# Nanobody changes at the helical surface of a Labrys ribbon-helix-helix protein

The target is a ribbon-helix-helix domain-containing protein from Labrys, possibly represented here by a single domain. Its site is mostly helical, with hydrophobic side chains bordered by charged ones. The binder is a nanobody, numbered sequentially along its chain. All structures and binding outcomes below come from computation, not experiment.

Target: MRIAGHSTTVRLEAAFWQVLDEMARREGLSTSRLISVLYEEALERHGAAPNFASLLRTVCLLYRGMIPPEG

Starting nanobody: QVQLQESGGGLVQPGGSLRLSCAASGRSISDNAVSWFRQAPGKEREFVATASTSGSNTFYADSVQGRFTVSRDNAKNTVYLQMNSLKPEDTAVYYCAILVRYSPGSYGVYWGQGTQVTVSS

Here is the predicted structure of the unmutated complex.
Amino acid sequence: MRIAGHSTTVRLEAAFWQVLDEMARREGLSTSRLISVLYEEALERHGAAPNFASLLRTVCLLYRGMIPPEG
Amino acid sequence: QVQLQESGGGLVQPGGSLRLSCAASGRSISDNAVSWFRQAPGKEREFVATASTSGSNTFYADSVQGRFTVSRDNAKNTVYLQMNSLKPEDTAVYYCAILVRYSPGSYGVYWGQGTQVTVSS
């Protein structure tokens, strides 16, 4: 996987990948591009992105909270 | 640009109740879902509950279902977590968080400072 032009590995449970894919589709982005945007935002605010997998899990959980589950 | 502050934590006996508040400043949160997370010592931060943007839909972690209730007061720009029937395993620092969409495809997560909840005899 490439994030912000870099090759890297992000370890997440399959359910979180499904949420990231849905989020990317709604934004008209590839999943890799969405993840790169989130990474760049973390760098911009904090100067670093430690524990990026934890950030992605948090984003997924919050995103699910913004959109009710489909029956 | 948004700032979140949790309050209402404390020490309580098993079976007791607490109400946490998540007060926002810097912007209205009426268009944001607000979620509660908690982190016990030595554990990863875990999801607790979410109030949707309308305040009518909520989601709870299985471990708190039936005991915790989330609510929203948009006039006060605040979300609450009512915690009943508290157990020692509920001991943690509780955080509220929102996901802000700055523009299409651009998101950021904002966290509060946290409030300690300790459930002990």

## CDR3 and the target helices

The first trial puts methionine in place of binder Leu99, which rests against target Val59, Leu62, Tyr63 and Met66. The change is predicted to be neutral, although the variant's placement is uncertain. Methionine may preserve enough hydrophobic bulk, but leucine stays.

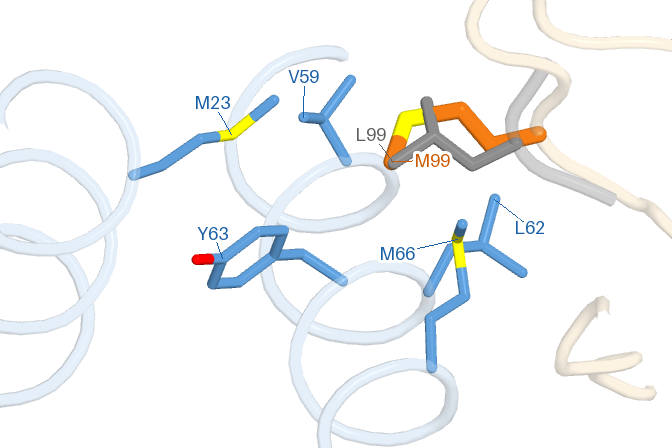
Methionine (orange) in place of Leu99 (gray), with target residues including Val59, Leu62, Tyr63 and Met66 in blue. Here and below, any dashes link polar atoms that lie close in one sampled model; some don't hold up in repeat predictions, and the text doesn't count them.

The second trial tests arginine in place of binder Ser106, which grazes target Val37. This variant is predicted to bind better and becomes the best design so far. Arg106 forms salt bridges with target Glu41 and Glu44, and binder Phe59 gains contact with target Arg64. A long, positive side chain probably reaches acidic groups that serine cannot.

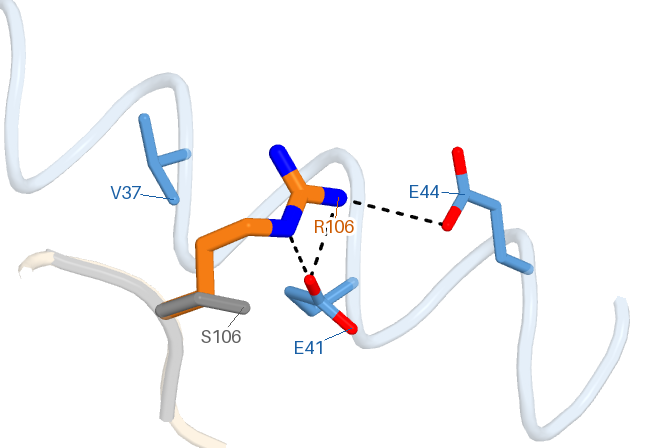
Arginine in place of Ser106, with target Val37, Glu41 and Glu44.

## The surface around target Leu61 and Leu62

Trial 3 combines isoleucine in place of binder Thr50, lightly touching target Leu61 and Gly65, with tyrosine in place of Ile98, lightly touching target Leu62. The pair is predicted to be deleterious and is dropped. Ile50 packs against both leucines while Tyr98 remains marginal, but binder Ser35, Thr53 and Phe59 lose contacts. The added bulk may displace neighbouring residues.

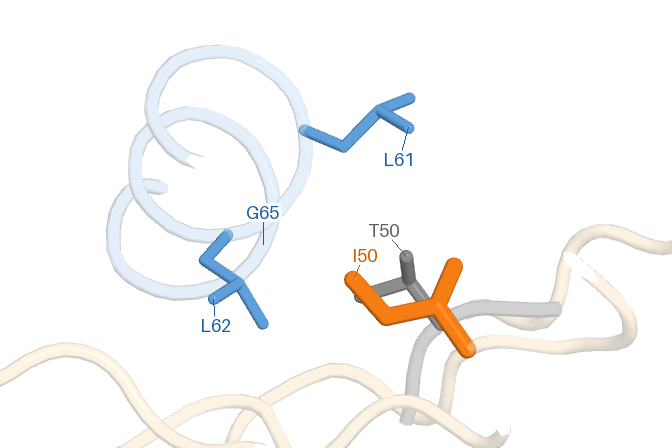
Isoleucine in place of Thr50, with target Leu61, Leu62 and Gly65.

Glutamate in place of binder Phe59, which lies against target Arg64, makes up trial 4. It is predicted to be neutral and is not kept. Glu59 forms a salt bridge with Arg64, and binder Tyr102 gains a hydrogen bond to target Glu41. Charge pairing may simply offset the lost aromatic packing.

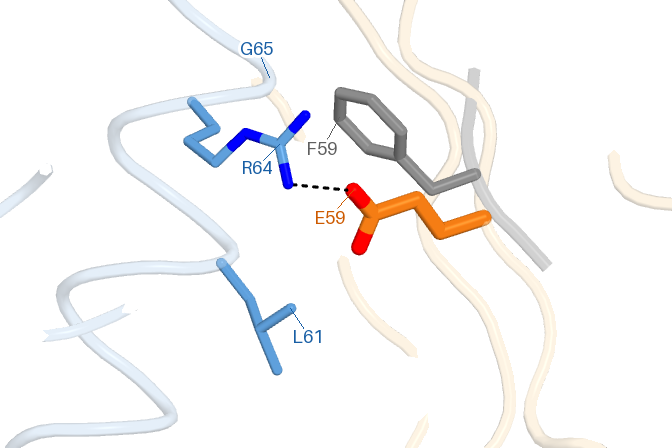
Glutamate in place of Phe59, with target Leu61, Arg64 and Gly65.

Trial 5 has methionine in place of binder Thr50 and glutamine in place of both Ala97 and Val109. Thr50 brushes target Leu61 and Gly65, Ala97 brushes Leu62, and Val109 packs against target Leu55, Thr58 and Leu62. The variant is expected to be a much weaker binder and is discarded. Its pose is unreliable, but polar amides plausibly suit this hydrophobic surface poorly.

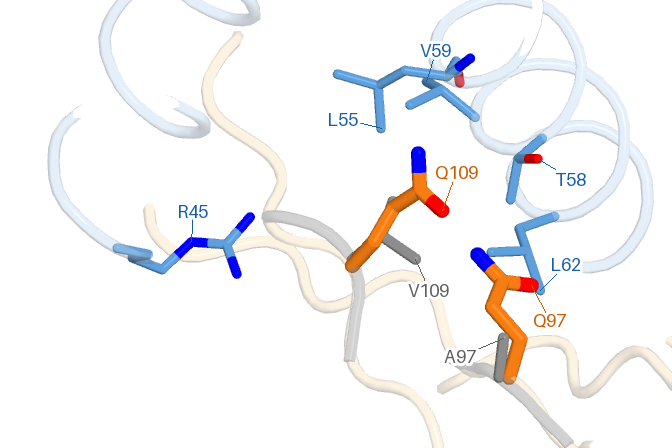
Glutamine in place of Val109 and Ala97, laid onto the earlier design's pose, with target Arg45, Leu55, Thr58, Val59 and Leu62.

## Charged partners at the edge of the site

Trial 6 places asparagine in place of binder Arg101, the salt-bridge partner of target Glu27. The variant is predicted to bind worse, so arginine stays. No dependable pose emerges, but a shorter, uncharged side chain cannot make that bridge, which probably explains the loss.

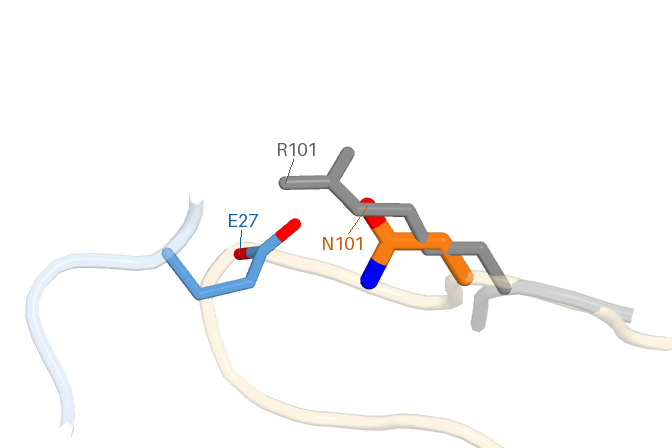
Asparagine in place of Arg101, with target Glu27.

In trial 7, proline in place of the same Arg101 accompanies methionine in place of binder Ser35, which contacts target Leu62. The pair is predicted to be strongly deleterious and is rejected. The variant cannot be placed reliably. Proline removes the charge and constrains the backbone, while methionine may crowd Leu62.

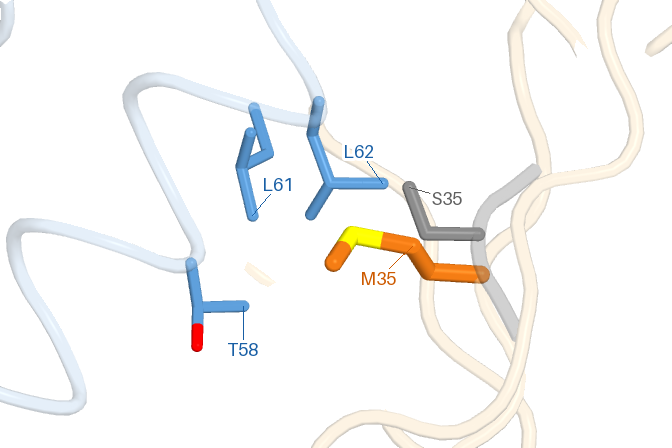
Methionine in place of Ser35, with target Thr58, Leu61 and Leu62.

Trial 8 uses threonine in place of binder Ser52, aspartate in place of Arg106 and leucine in place of Tyr110. The old residues respectively contact target Gly65, pair with Glu41 and Glu44, and graze Arg45. This design is predicted to bind far worse and is set aside. Its geometry is uncertain. Repulsion between Asp106 and the glutamates is plausible, though the other changes may contribute.

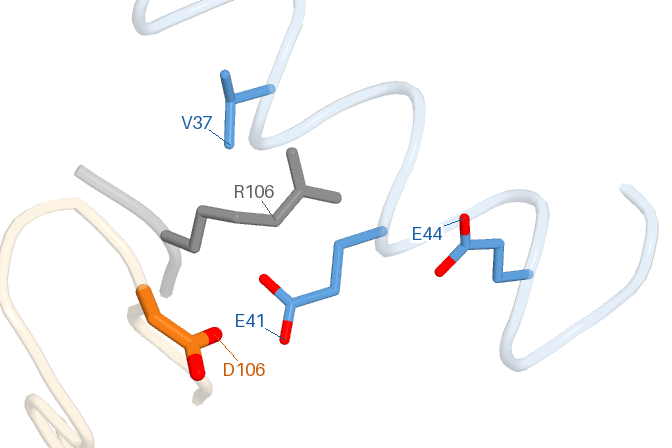
Aspartate in place of Arg106, with target Val37, Glu41 and Glu44.

## CDR1 and CDR2 near target Gly65

Trial 9 puts isoleucine in place of both binder Ser52, against target Gly65, and Ser54, which has no consistent partner. A weaker binder is expected, and both serines stay. The model finds no convincing placement, perhaps because a branched residue at 52 crowds the target backbone.

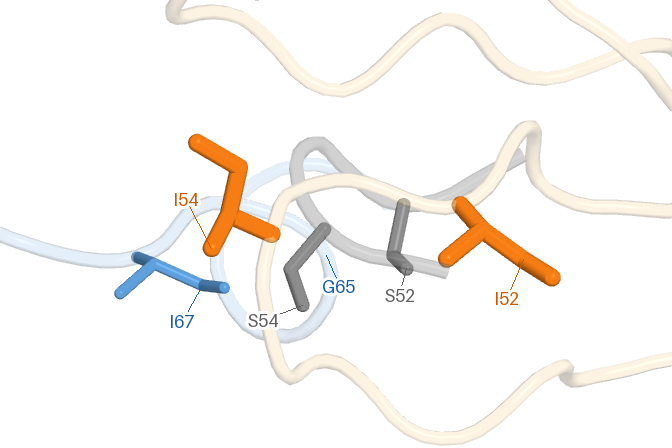
Isoleucine in place of Ser52 and Ser54, with target Gly65 and Ile67.

Aspartate in place of binder Gly55, which also lacks a consistent partner, forms trial 10. The change is predicted to be beneficial and is carried forward. Asp55 makes no lasting target contact either, so the contacts do not explain the gain.

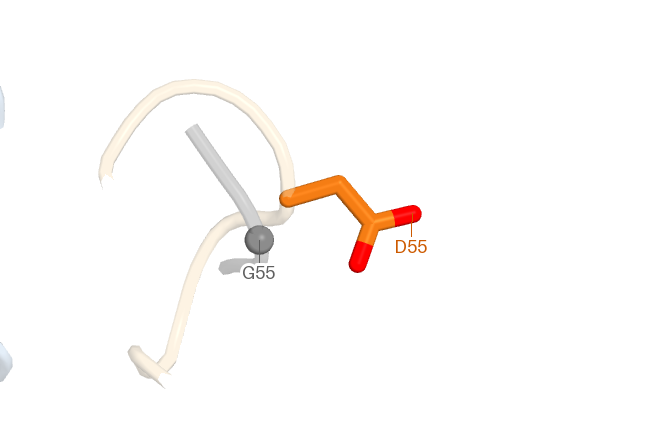
Aspartate in place of Gly55, with no target residue near enough to draw.

Trial 11 pairs valine in place of binder Asn32, which skims target Met66, with glutamine in place of Ser35, against target Leu62. The variant is expected to be a far weaker binder and is dropped. Its pose is unresolved. Both longer residues tried at 35 occur in large predicted losses, suggesting limited room, though neither is tested alone.

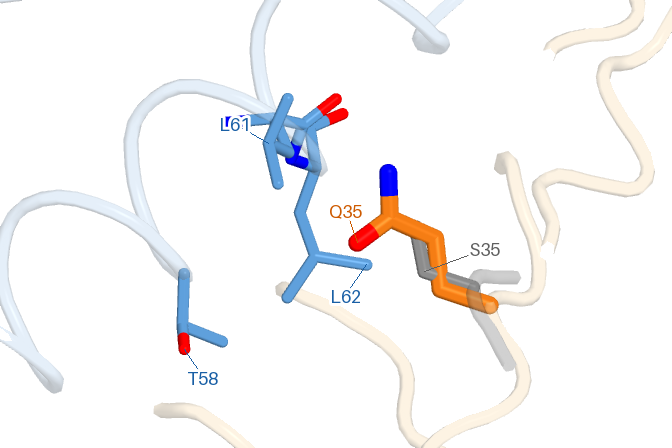
Glutamine in place of Ser35, with target Thr58, Leu61 and Leu62.

Trial 12 brings alanine in place of binder Ser52, against target Gly65, and leucine in place of Tyr102, hydrogen-bonded to target Arg45. The pair is predicted to be beneficial, giving a new best design so far. Ala52 retains the Gly65 contact, Leu102 packs against target Glu41, and binder Arg106 settles against target Val37. Binder Val109 loses its backbone hydrogen bond to Arg45 and its Leu62 contact. Improved nonpolar packing may outweigh these losses, but neither change can be credited separately.

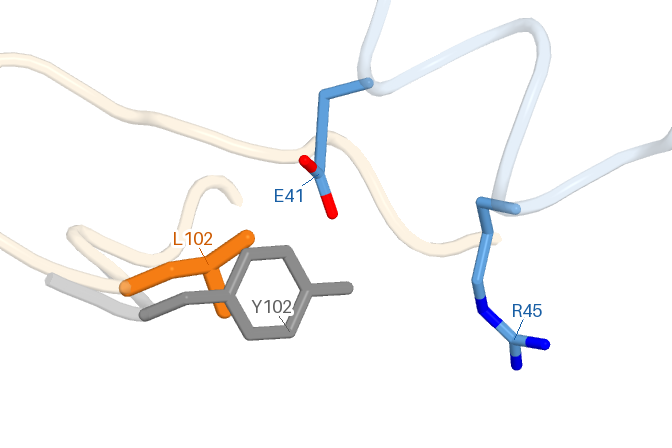
Leucine in place of Tyr102, with target Glu41 and Arg45.

## CDR3 across target Glu27, Glu41 and Arg45

Trial 13 tests alanine in place of binder Gly105 and aspartate in place of Tyr107. Both old residues hydrogen-bond to target Glu27, glycine through its backbone, and the tyrosine also packs against target Met23 and Glu27. The changes are predicted to be strongly deleterious and are abandoned. No trustworthy pose results. Aspartate removes the ring and probably repels Glu27, while alanine may strain the loop.

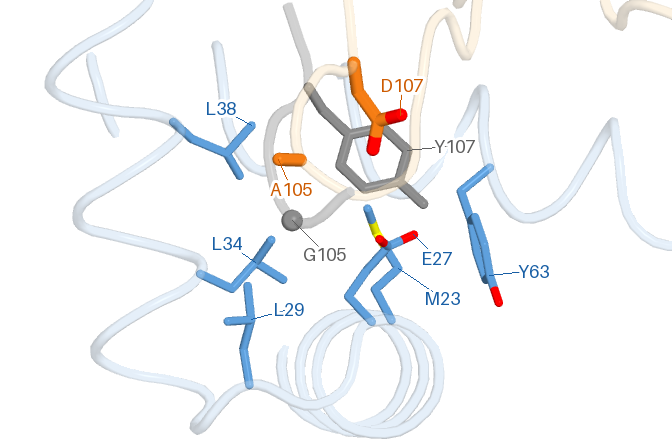
Aspartate in place of Tyr107 and alanine in place of Gly105, with target residues including Met23, Glu27 and Leu38.

Trial 14 combines asparagine in place of binder Thr58, arginine in place of Pro104 and alanine in place of Gly108. The threonine has no regular partner, while the proline and glycine graze target Glu27 and Glu41, respectively. The variant is predicted to bind better, and all three changes are kept. Arg104 hydrogen-bonds to the Glu27 backbone, Ala108 packs against target Arg45, and binder Val109 regains target Leu62. Asn58 still lacks a partner. The added CDR3 contacts may jointly account for the gain.

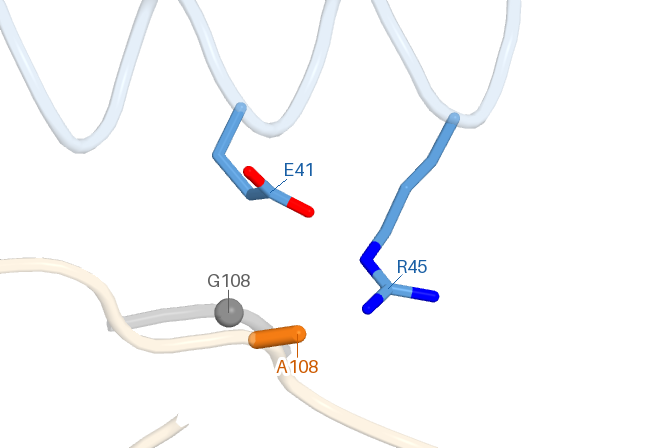
Alanine in place of Gly108, with target Glu41 and Arg45.

Trial 15 restores tyrosine in place of binder Leu102, packed against target Glu41, and serine in place of Arg106, which contacts target Val37 and pairs with Glu41. The reversal is predicted to bind worse and is not adopted. Tyr102 only skims target Arg45, and Ser106 makes a hydrogen bond to Glu41. Losing the salt bridge and packing is the likely cost, consistent with trial 2.

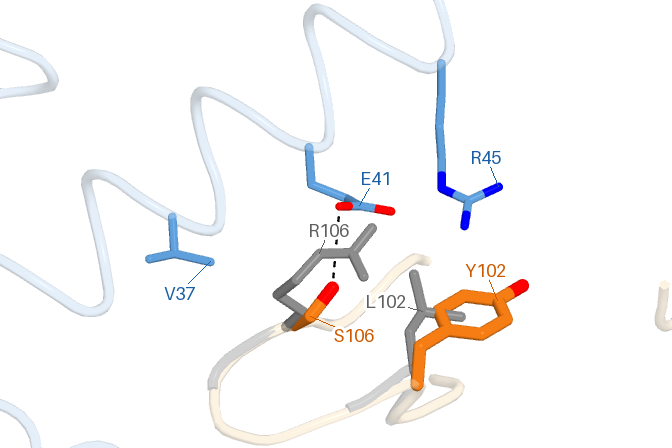
Serine in place of Arg106 and tyrosine in place of Leu102, with target Val37, Glu41 and Arg45.

## The surface around target Leu62 and Met66

Trial 16 has tyrosine in place of binder Asn32 and methionine in place of Val34, which lightly touch target Met66 and Leu62, respectively. The pair is predicted to be neutral, leaving the best design so far unchanged. Tyr32 packs against Met66 while Met34 stays marginal, so extra contact here appears to add little.

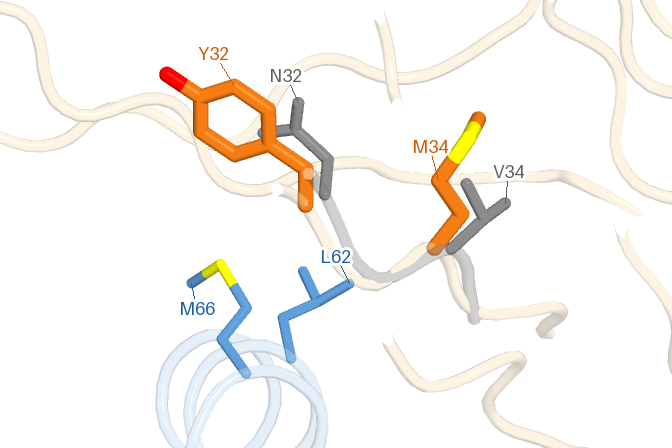
Tyrosine in place of Asn32 and methionine in place of Val34, with target Leu62 and Met66.

Trial 17 joins tyrosine in place of binder Ala52, against target Gly65, with isoleucine in place of Leu99, against target Val59, Leu62, Tyr63 and Met66. The variant is expected to be a much weaker binder and is discarded. Tyr52 still meets Gly65, but Ile99 keeps only Leu62, and binder Thr53 and Phe59 lose contacts. Tyrosine may push CDR2 away, and isoleucine's earlier branch may fit less well than leucine or methionine.

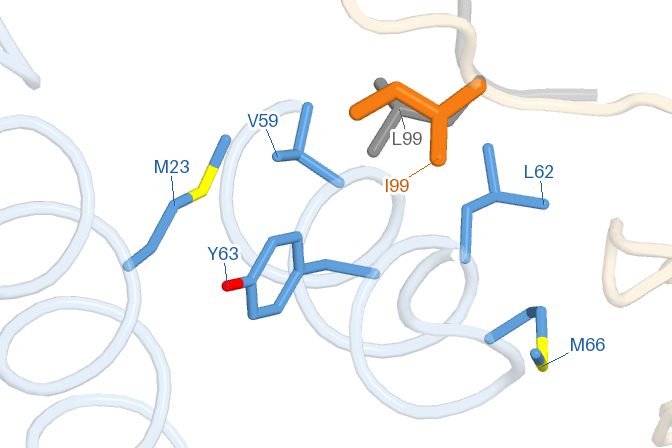
Isoleucine in place of Leu99, with target residues including Val59, Leu62, Tyr63 and Met66.

## The interface as a whole

The overall best design comes from trial 14 and carries Ala52, Asp55, Asn58, Leu102, Arg104, Arg106 and Ala108. It is predicted to bind far better than the starting nanobody, with a confidently modelled interface.

Final nanobody: QVQLQESGGGLVQPGGSLRLSCAASGRSISDNAVSWFRQAPGKEREFVATAATSDSNNFYADSVQGRFTVSRDNAKNTVYLQMNSLKPEDTAVYYCAILVRLSRGRYAVYWGQGTQVTVSS

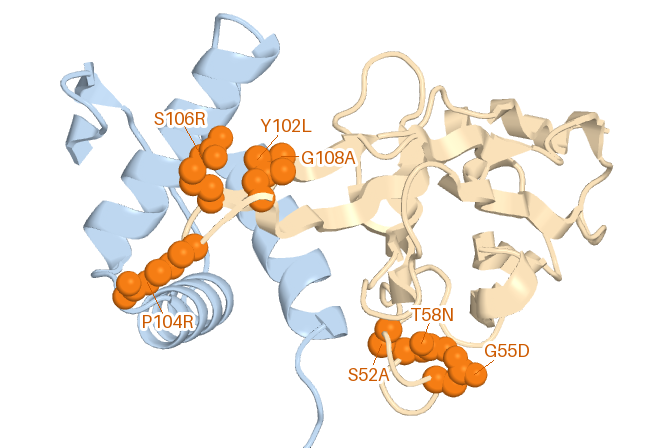
The final complex, with the target pale blue, the binder pale orange and side chains that differ from the start as orange spheres.

The predictions favor hydrophobic coverage of the target surface around Leu62, supplied by binder Leu99 and Val109, with Phe37, Phe47 and Trp111 covering target Thr58 and Leu61. At the acidic edge, they favor binder Arg101 opposite target Glu27 and Arg106 opposite Glu41, the charge pairings best supported by single changes. Binder Gly105 and Tyr107 also hold Glu27, while Leu102, Arg104 and Ala108 add contacts whose individual value is unknown.

Small residues appear to suit binder positions 35 and 52, the latter beside Thr53 and its hydrogen bonds to the target Gly65 backbone. The predictions disfavor removing the charge at binder position 101. On the weaker evidence of combined changes, they also disfavor acidic residues at 106 or 107, glutamine at 97 or 109, isoleucine at 99, and added bulk at 35 or 52.